Student: The nanobody covers a helical stretch and the neighbouring loops of its target, a NUDIX domain-containing protein from Laceyella. Both chains are numbered sequentially, with no antibody numbering scheme.

The target is: MVFGDSKTCSFVVVGVHVLAVNEKGQVLLKQNGDRWEVPGSLLELGEELEDAARRGFFEETGLVMGSMRLVGVFSGKKYLFQFDDEQAYLVTAVYATSEIYGDFLEANRIQYFNLSQIPTVTEKTHLDFIERLRKQSLPGVCQ

The starting binder is: EVQLVESGGGLVQAGGSLRLSCVASGITLSNDMLAWYRQPPGNERDWVATIYYDRTTYADSVKGRFTVSRDNAKNTLYLQMNSLEPEDTATYYCWDFTREIWGQGTLVTVSS

This is the structural model for those sequences.
């Protein structure tokens, strides 16, 4: 049980993440340091979530997504992150797309993975995103 | 009323060039993520090129031949098409990802 300290700076931030799935059913991940992550970004002031998803995906991967659909919104204790003297609470909207255009920005740090072979050093909360997609049984990720 | 209007299509011989324009009214294109799509006769719309700020990306079939650009002062998106081939025959549409609006299209016919 954690008491809320009124002097603790807890920030609620809104994020977006994109599960881009190719024609082989593989999901795109980007390497950040020694961990693999689902591409994403934080929502900017006044930005719509879908625009943030497209922007973040393009900025991180160099790829353009076409249509997308909402997989889910993720929140809760798993999304409390400690940064020095601050605590950030992420609420993130996760989108999926199978309409992917263009070329990778950094080919050695961006790869498609089979859903059965996701790297063990993948960001743990992002595994929840991938699992939600798997459970939805999506023959067309975007409409 | 918000509109995107394409122009510059026409009949051209293989190896020729055309420049398409897409003029926006009722909105400012500025930094929107913008794209060109094309619909060959009897086929679905295919993505051609995208521009976002100063970054561009192209479909493999048009790389090196087509150039997308934007003139914010004229509120206009361009597509320069060089070395045209009969397979480039299509109705060309501009698309604004931010506003989710299509233009009405301009027909390009490339004769052999």
């Amino acid at each position: 049980m954690v008491f809320g300290d009124s002097k603790t700076c807890s920030f609620v931030v809104v994020g977006v993440h994109v599960l881009a799935v190719n024609e082989k059913g593989q999901v795109l991940l980007k390497q950040n340091g020694d961990r693999w992550e689902v591409p994403g970004s934080l929502l900017e002031l006044g930005e719509e979530l879908e625009d943030a998803a497209r922007r973040g995906f393009f900025e991180e991967t160099g790829l353009v997504m076409g249509s997308m659909r909402l997989v889910g919104v993720f929140s809760g204790k798993k999304y409390l992150f400690q940064f020095d003297d601050e605590q950030a609470y992420l609420v993130t909207a996760v989108y999926a797309t199978s309409e992917i255009y263009g070329d990778f920005l950094e080919a050695n740090r961006i790869q498609y993975f089979n859903l059965s072979q996701i790297p063990t050093v993948t960001e743990k909360t992002h595994l929840d995103f991938i699992e939600r997609l798997r459970k939805q049984s999506l023959p067309g990720v975007c409409q | 009323e918000v509109q995107l209007v394409e122009s510059g299509g026409g009949l051209v011989q293989a190896g020729g060039s055309l420049r398409l324009s897409c003029v926006a009214s009722g909105i400012t294109l500025s930094n929107d993520m913008l794209a060109w799509y094309r619909q060959p006769p009897g086929n679905e719309r295919d993505w051609v090129a995208t521009i976002y700020y100063d970054r561009t990306t192209y479909a493999d079939s048009v790389k090196g031949r087509f150039t997308v650009s934007r003139d914010n002062a004229k509120n206009t998106l361009y597509l320069q098409m060089n070395s045209l081939e009969p397979e480039d025959t299509a109705t060309y549409y501009c698309w604004d990802f931010t506003r989710e609006i299509w233009g009405q299209g301009t027909l390009v016919t490339v004769s052999s």

How do the two meet?

Tutor: All the structures here are computed, and so are the binding outcomes drawn from them; nothing is measured. On the target's helical stretch, binder M33 in CDR1 lies against R54 and F58. From CDR2, binder Y52 meets target R55 and F58, and the binder's own R55 also rests on that phenylalanine. Binder F97 in CDR3 spans target R54 and the loop residue V64, which binder T50 touches too. In the binder's framework, W47 covers target Y101 and G102, while K63 forms a salt bridge with target D103 and D60 sits near that same acid.

Student: What happens with F97->L in the binder?

Tutor: This mutant is predicted to bind more weakly, so the starting design remains the running best. F97 reaches from CDR3 to target R54 and V64, and with leucine there the binder cannot be placed reliably. Leucine is still hydrophobic, but smaller and without a flat face. The ring may be what lets one residue cover both an arginine and a valine.

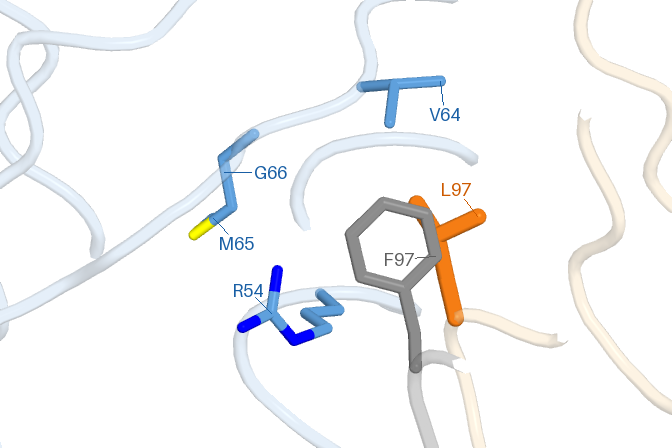
Binder swap F97->L, with the old side chain in gray, the new one in orange, and target R54, V64, M65 and G66 in blue. Throughout, dashed lines are the polar contacts of just the one model drawn; some don't hold up in repeat predictions, and the text doesn't count them.

Student: And N31->G, in CDR1?

Tutor: That swap is predicted to be helpful, and it is carried forward. Neither the asparagine nor the glycine keeps a consistent contact with the target, so contacts don't explain the gain. Glycine allows more backbone shapes, which might help the loop that carries binder M33 to settle, but that is a guess.

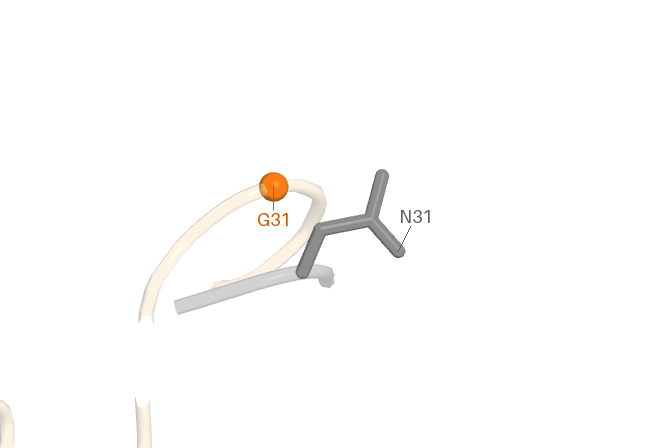
Binder swap N31->G, with no target residue near enough to be drawn.

Student: With G31 in place, what does T57->M do?

Tutor: The mutant is predicted to bind far more weakly than the running best, and it is dropped. Binder T57, in CDR2, sits against target F58, whereas the methionine version has no dependable docked arrangement. A plausible reading is that a long, flexible side chain fits poorly where a short one nestles beside the target's ring.

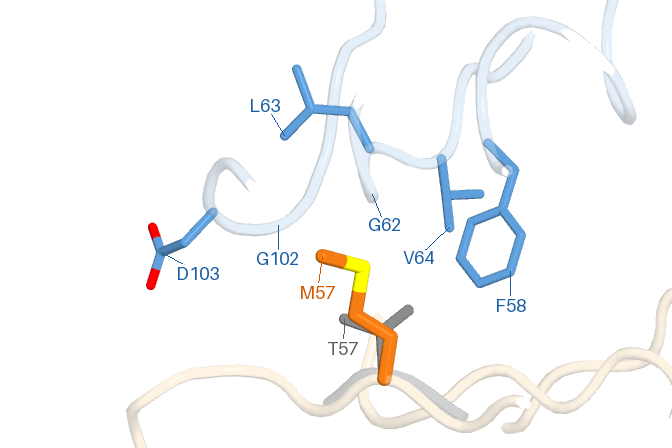
Binder swap T57->M, shown with target F58, G62, L63, V64, G102 and D103.

Student: What about T57->V?

Tutor: It is predicted to be harmful, though less so than methionine, and threonine stays. Valine lies against target F58 just as threonine does, so that contact doesn't account for the loss. The two have nearly the same shape, with a methyl in place of a hydroxyl. The hydroxyl may suit these surroundings better, although no hydrogen bond from it to the target appears.

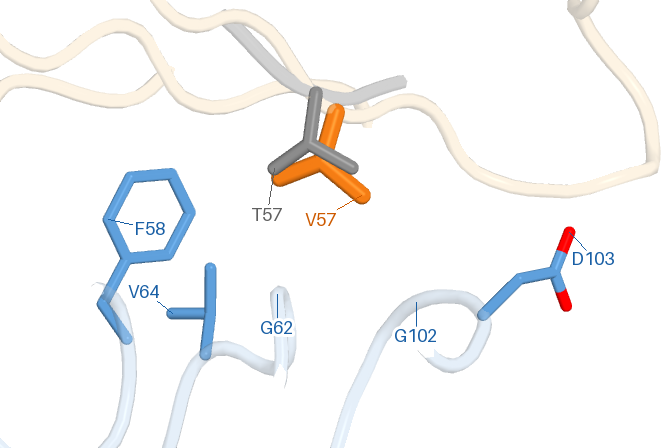
Binder swap T57->V, shown with target F58, G62, V64, G102 and D103.

Student: How does Y52->V fare?

Tutor: Much weaker binding is predicted, which leaves the running best unchanged. Binder Y52 lies across target R55 and F58, and with valine no trustworthy pose emerges. A tyrosine ring offers a broad surface to both an arginine and another aromatic ring. Valine probably has too little reach and area to stand in for it.

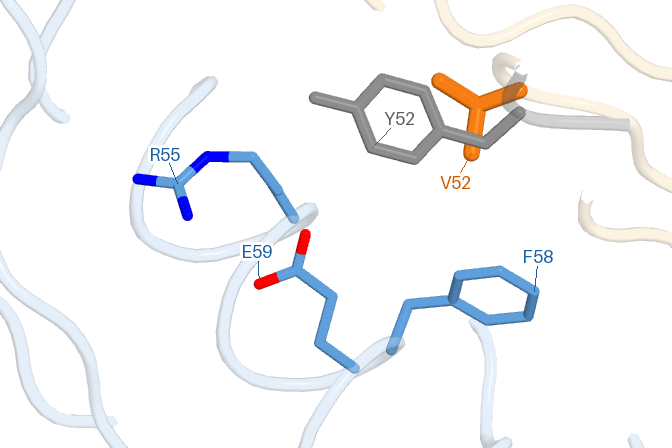
Binder swap Y52->V, laid onto the earlier design's pose, beside target R55, F58 and E59.

Student: And T50->V, also in CDR2?

Tutor: This swap is predicted to be very harmful and is not kept. Binder T50 touches target V64, and one might expect a second valine to suit that hydrophobic partner. Yet the mutant's position on the target becomes uncertain, leaving no new contacts to interpret. Perhaps the hydroxyl supports the binder's local structure in a way that a methyl cannot.

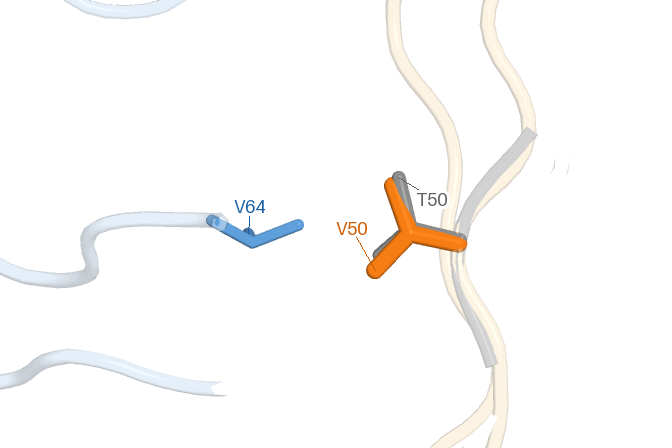
Binder swap T50->V, overlaid on the earlier design's pose, next to target V64.

Student: What comes of Y53->K?

Tutor: The mutant is predicted to bind more tightly, making N31->G/Y53->K the running best. This CDR2 position has no lasting contact with the target before or after, so the reason is unclear. Lysine replaces an aromatic ring with a well-hydrated positive charge, which could act through the loop's shape or through longer-range attraction to the target's acidic residues.

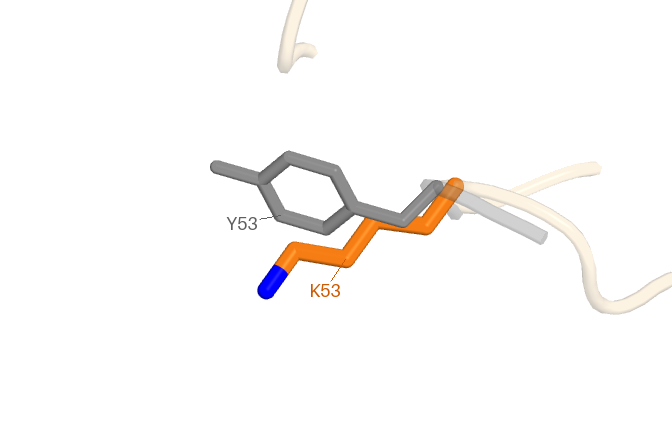
Binder swap Y53->K, with no target residue within drawing distance.

Student: What does T57->V do now that K53 is present?

Tutor: Here it is predicted to bind far more weakly, so T57 is retained. Both threonine and valine again rest on target F58. The penalty is larger than it is without K53, and the contacts at this position give no reason for the difference.

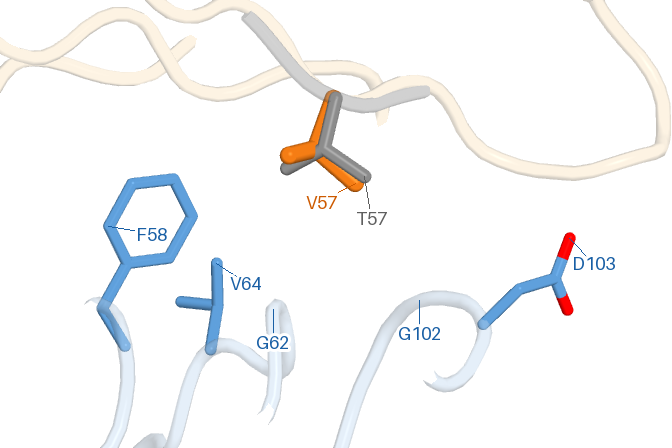
Binder swap T57->V in the K53 background, with target F58, G62, V64, G102 and D103.

Student: Over in CDR3, how about T98->N?

Tutor: Tighter binding is predicted, and the running best becomes N31->G/Y53->K/T98->N. Threonine only grazes target D51, on the helical stretch, while asparagine settles against it. Asparagine reaches a little farther and ends in a polar but uncharged amide, which plausibly makes it a good neighbour for an aspartate. The modelled contact is packing, though, and no specific hydrogen bond is evident.

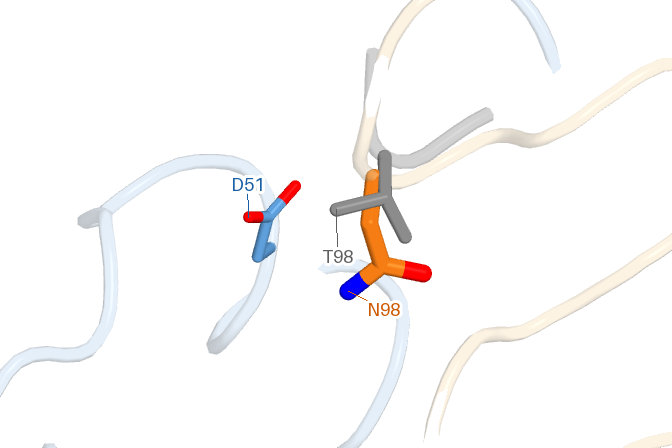
Binder swap T98->N, beside target D51.

Student: And T57->V on this running best?

Tutor: This time the swap is predicted to be harmless, with binding about the same, and the running best keeps its threonine. Either residue still leans on target F58. The same swap thus ranges from neutral to very harmful in the predictions while keeping the same partner. That may reflect the rest of the binder or variability in the predictions, but valine is a gain in none of these backgrounds.

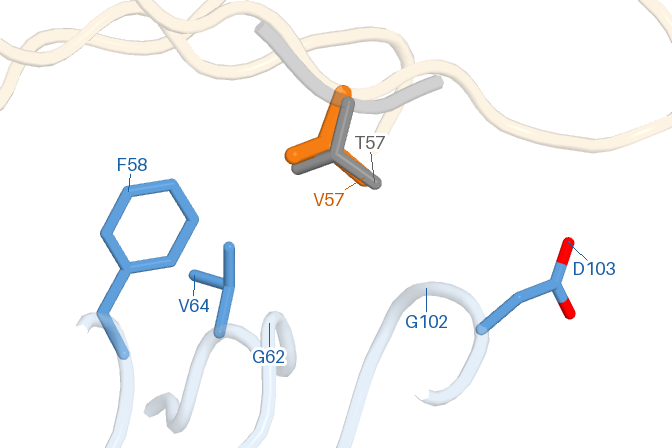
Binder swap T57->V in the N98 background, with target F58, G62, V64, G102 and D103.

Student: What is the result of Y52->T?

Tutor: That mutant is predicted to bind much more weakly and is set aside. The tyrosine's contacts with target R55 and F58 give way to a complex too uncertain to read. Threonine is about the size of valine but polar, and both do badly here. That suggests the loss of the large ring matters more than the polarity of its replacement.

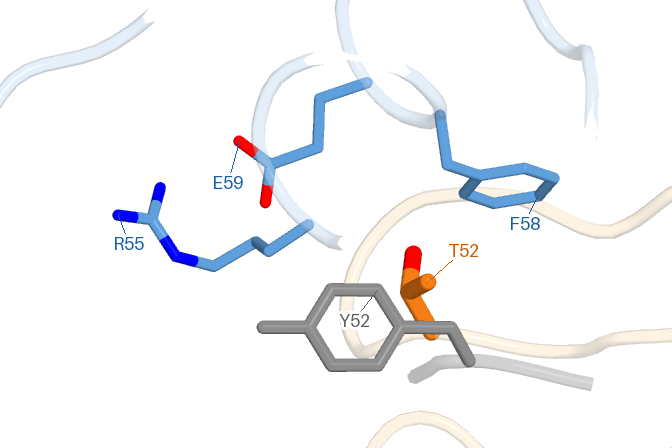
Binder swap Y52->T, shown with target R55, F58 and E59.

Student: What about R55->I, at the binder's own arginine?

Tutor: It is predicted to be harmful, so the arginine stays. In the running best, this CDR2 residue both lies against target F58 and makes a hydrogen bond to its backbone. Isoleucine keeps the packing, but its side chain cannot donate a hydrogen bond. Losing that bond with nothing in return is a likely cause.

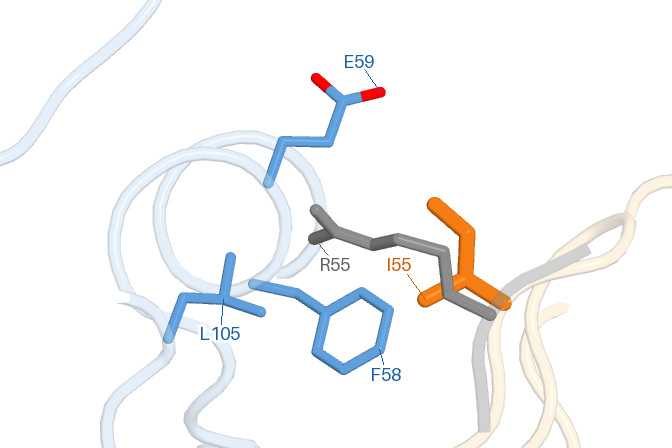
Binder swap R55->I, shown with target F58, E59 and L105.

Student: And R55->M at the same binder position?

Tutor: Predicted binding is essentially unchanged, and the running best stands. Methionine also gives up the backbone hydrogen bond, but it touches target E59 and L105 as well as F58. Its longer, unbranched chain seems to make up for the missing bond through wider packing, which isoleucine does not achieve.

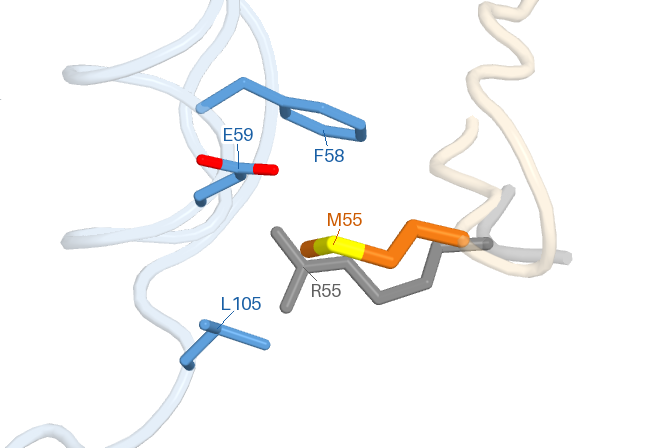
Binder swap R55->M, shown with target F58, E59 and L105.

Student: How does the binder respond to Y58->F?

Tutor: The swap is predicted to be harmless, but it brings no gain and is not carried forward. Binder Y58, in CDR2, just brushes target G102, and phenylalanine in its place has no regular partner on the target. The hydroxyl and that glancing contact appear to contribute little.

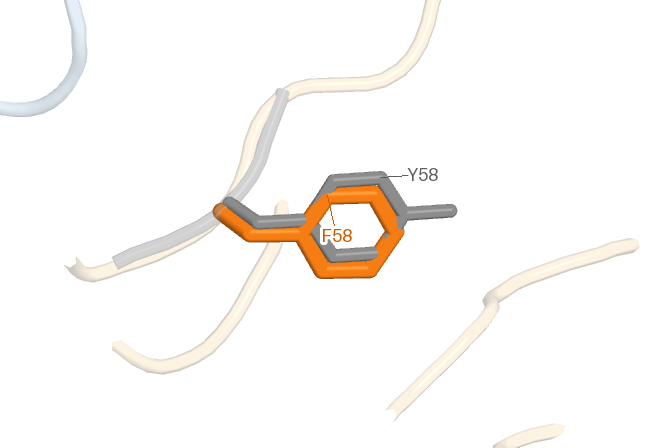
Binder swap Y58->F, with no target residue close enough to appear.

Student: What does N98->D do?

Tutor: This mutant is predicted to bind far more weakly, so N98 remains. Aspartate still sits against target D51, but now two negative charges are side by side. Since asparagine and aspartate are almost the same shape, repulsion is the natural inference. Binder R55 picks up a contact with target L105 in this mutant, which evidently does not offset the loss.

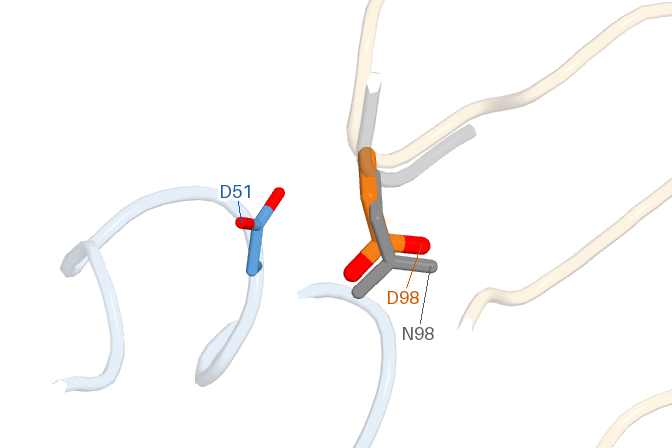
Binder swap N98->D, beside target D51.

Student: And Y52->I?

Tutor: It is predicted to be strongly harmful, and the tyrosine is kept. Where Y52 covers target R55 and F58, isoleucine leaves the binder without a credible placement. It is larger and more hydrophobic than valine, yet also does badly. All three replacements branch close to the backbone and lack a ring, so either feature could contribute.

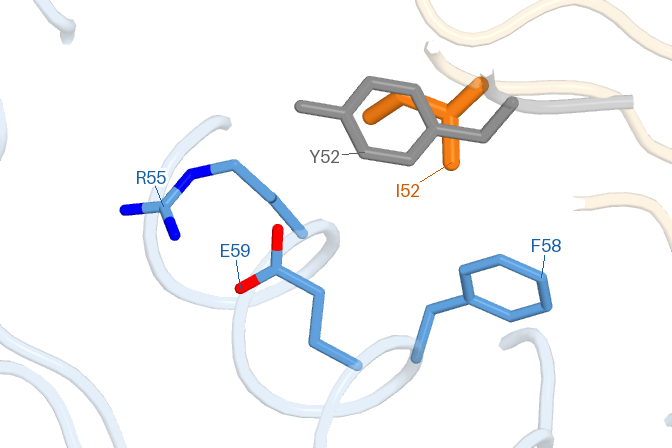
Binder swap Y52->I, shown with target R55, F58 and E59.

Student: Which design is best overall?

Tutor: It is N31->G/Y53->K/T98->N, which is predicted to bind far more tightly than the start and has a confidently modelled interface.

Its sequence is: EVQLVESGGGLVQAGGSLRLSCVASGITLSGDMLAWYRQPPGNERDWVATIYKDRTTYADSVKGRFTVSRDNAKNTLYLQMNSLEPEDTATYYCWDFNREIWGQGTLVTVSS

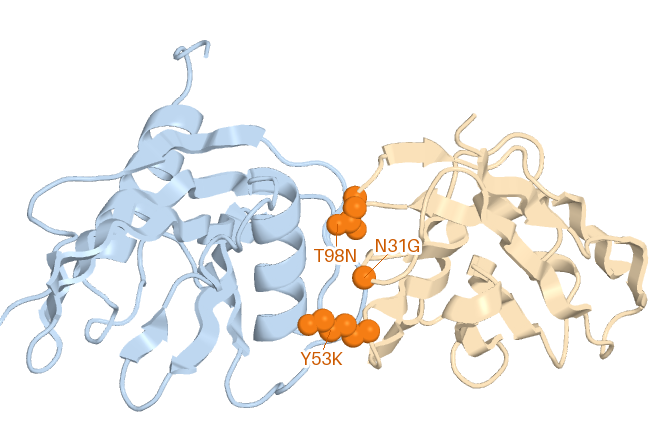
The whole final complex, with the target in pale blue, the binder in pale orange, and the side chains that differ from the start as orange spheres.

Student: So what does this target want from a binder?

Tutor: The predictions favor aromatic rings against the helical stretch: binder Y52 over target R55 and F58, and binder F97 between target R54 and V64. They favor small threonines at binder positions 50 and 57, next to target V64 and F58 respectively. Binder position 55 does best with a long side chain, either arginine with its hydrogen bond or methionine with its wider packing, and position 98 with a neutral amide beside target D51. Binder G31 and K53 help without steady contact. Binder M33, W47 and K63 also carry the modelled interface, though no swap tests them.

In the binder, the predictions argue against short branched residues at 52, leucine at 97, valine at 50, isoleucine at 55 and methionine at 57, where valine is neutral at best. They also strongly disfavor a negative charge at 98, facing the target's D51.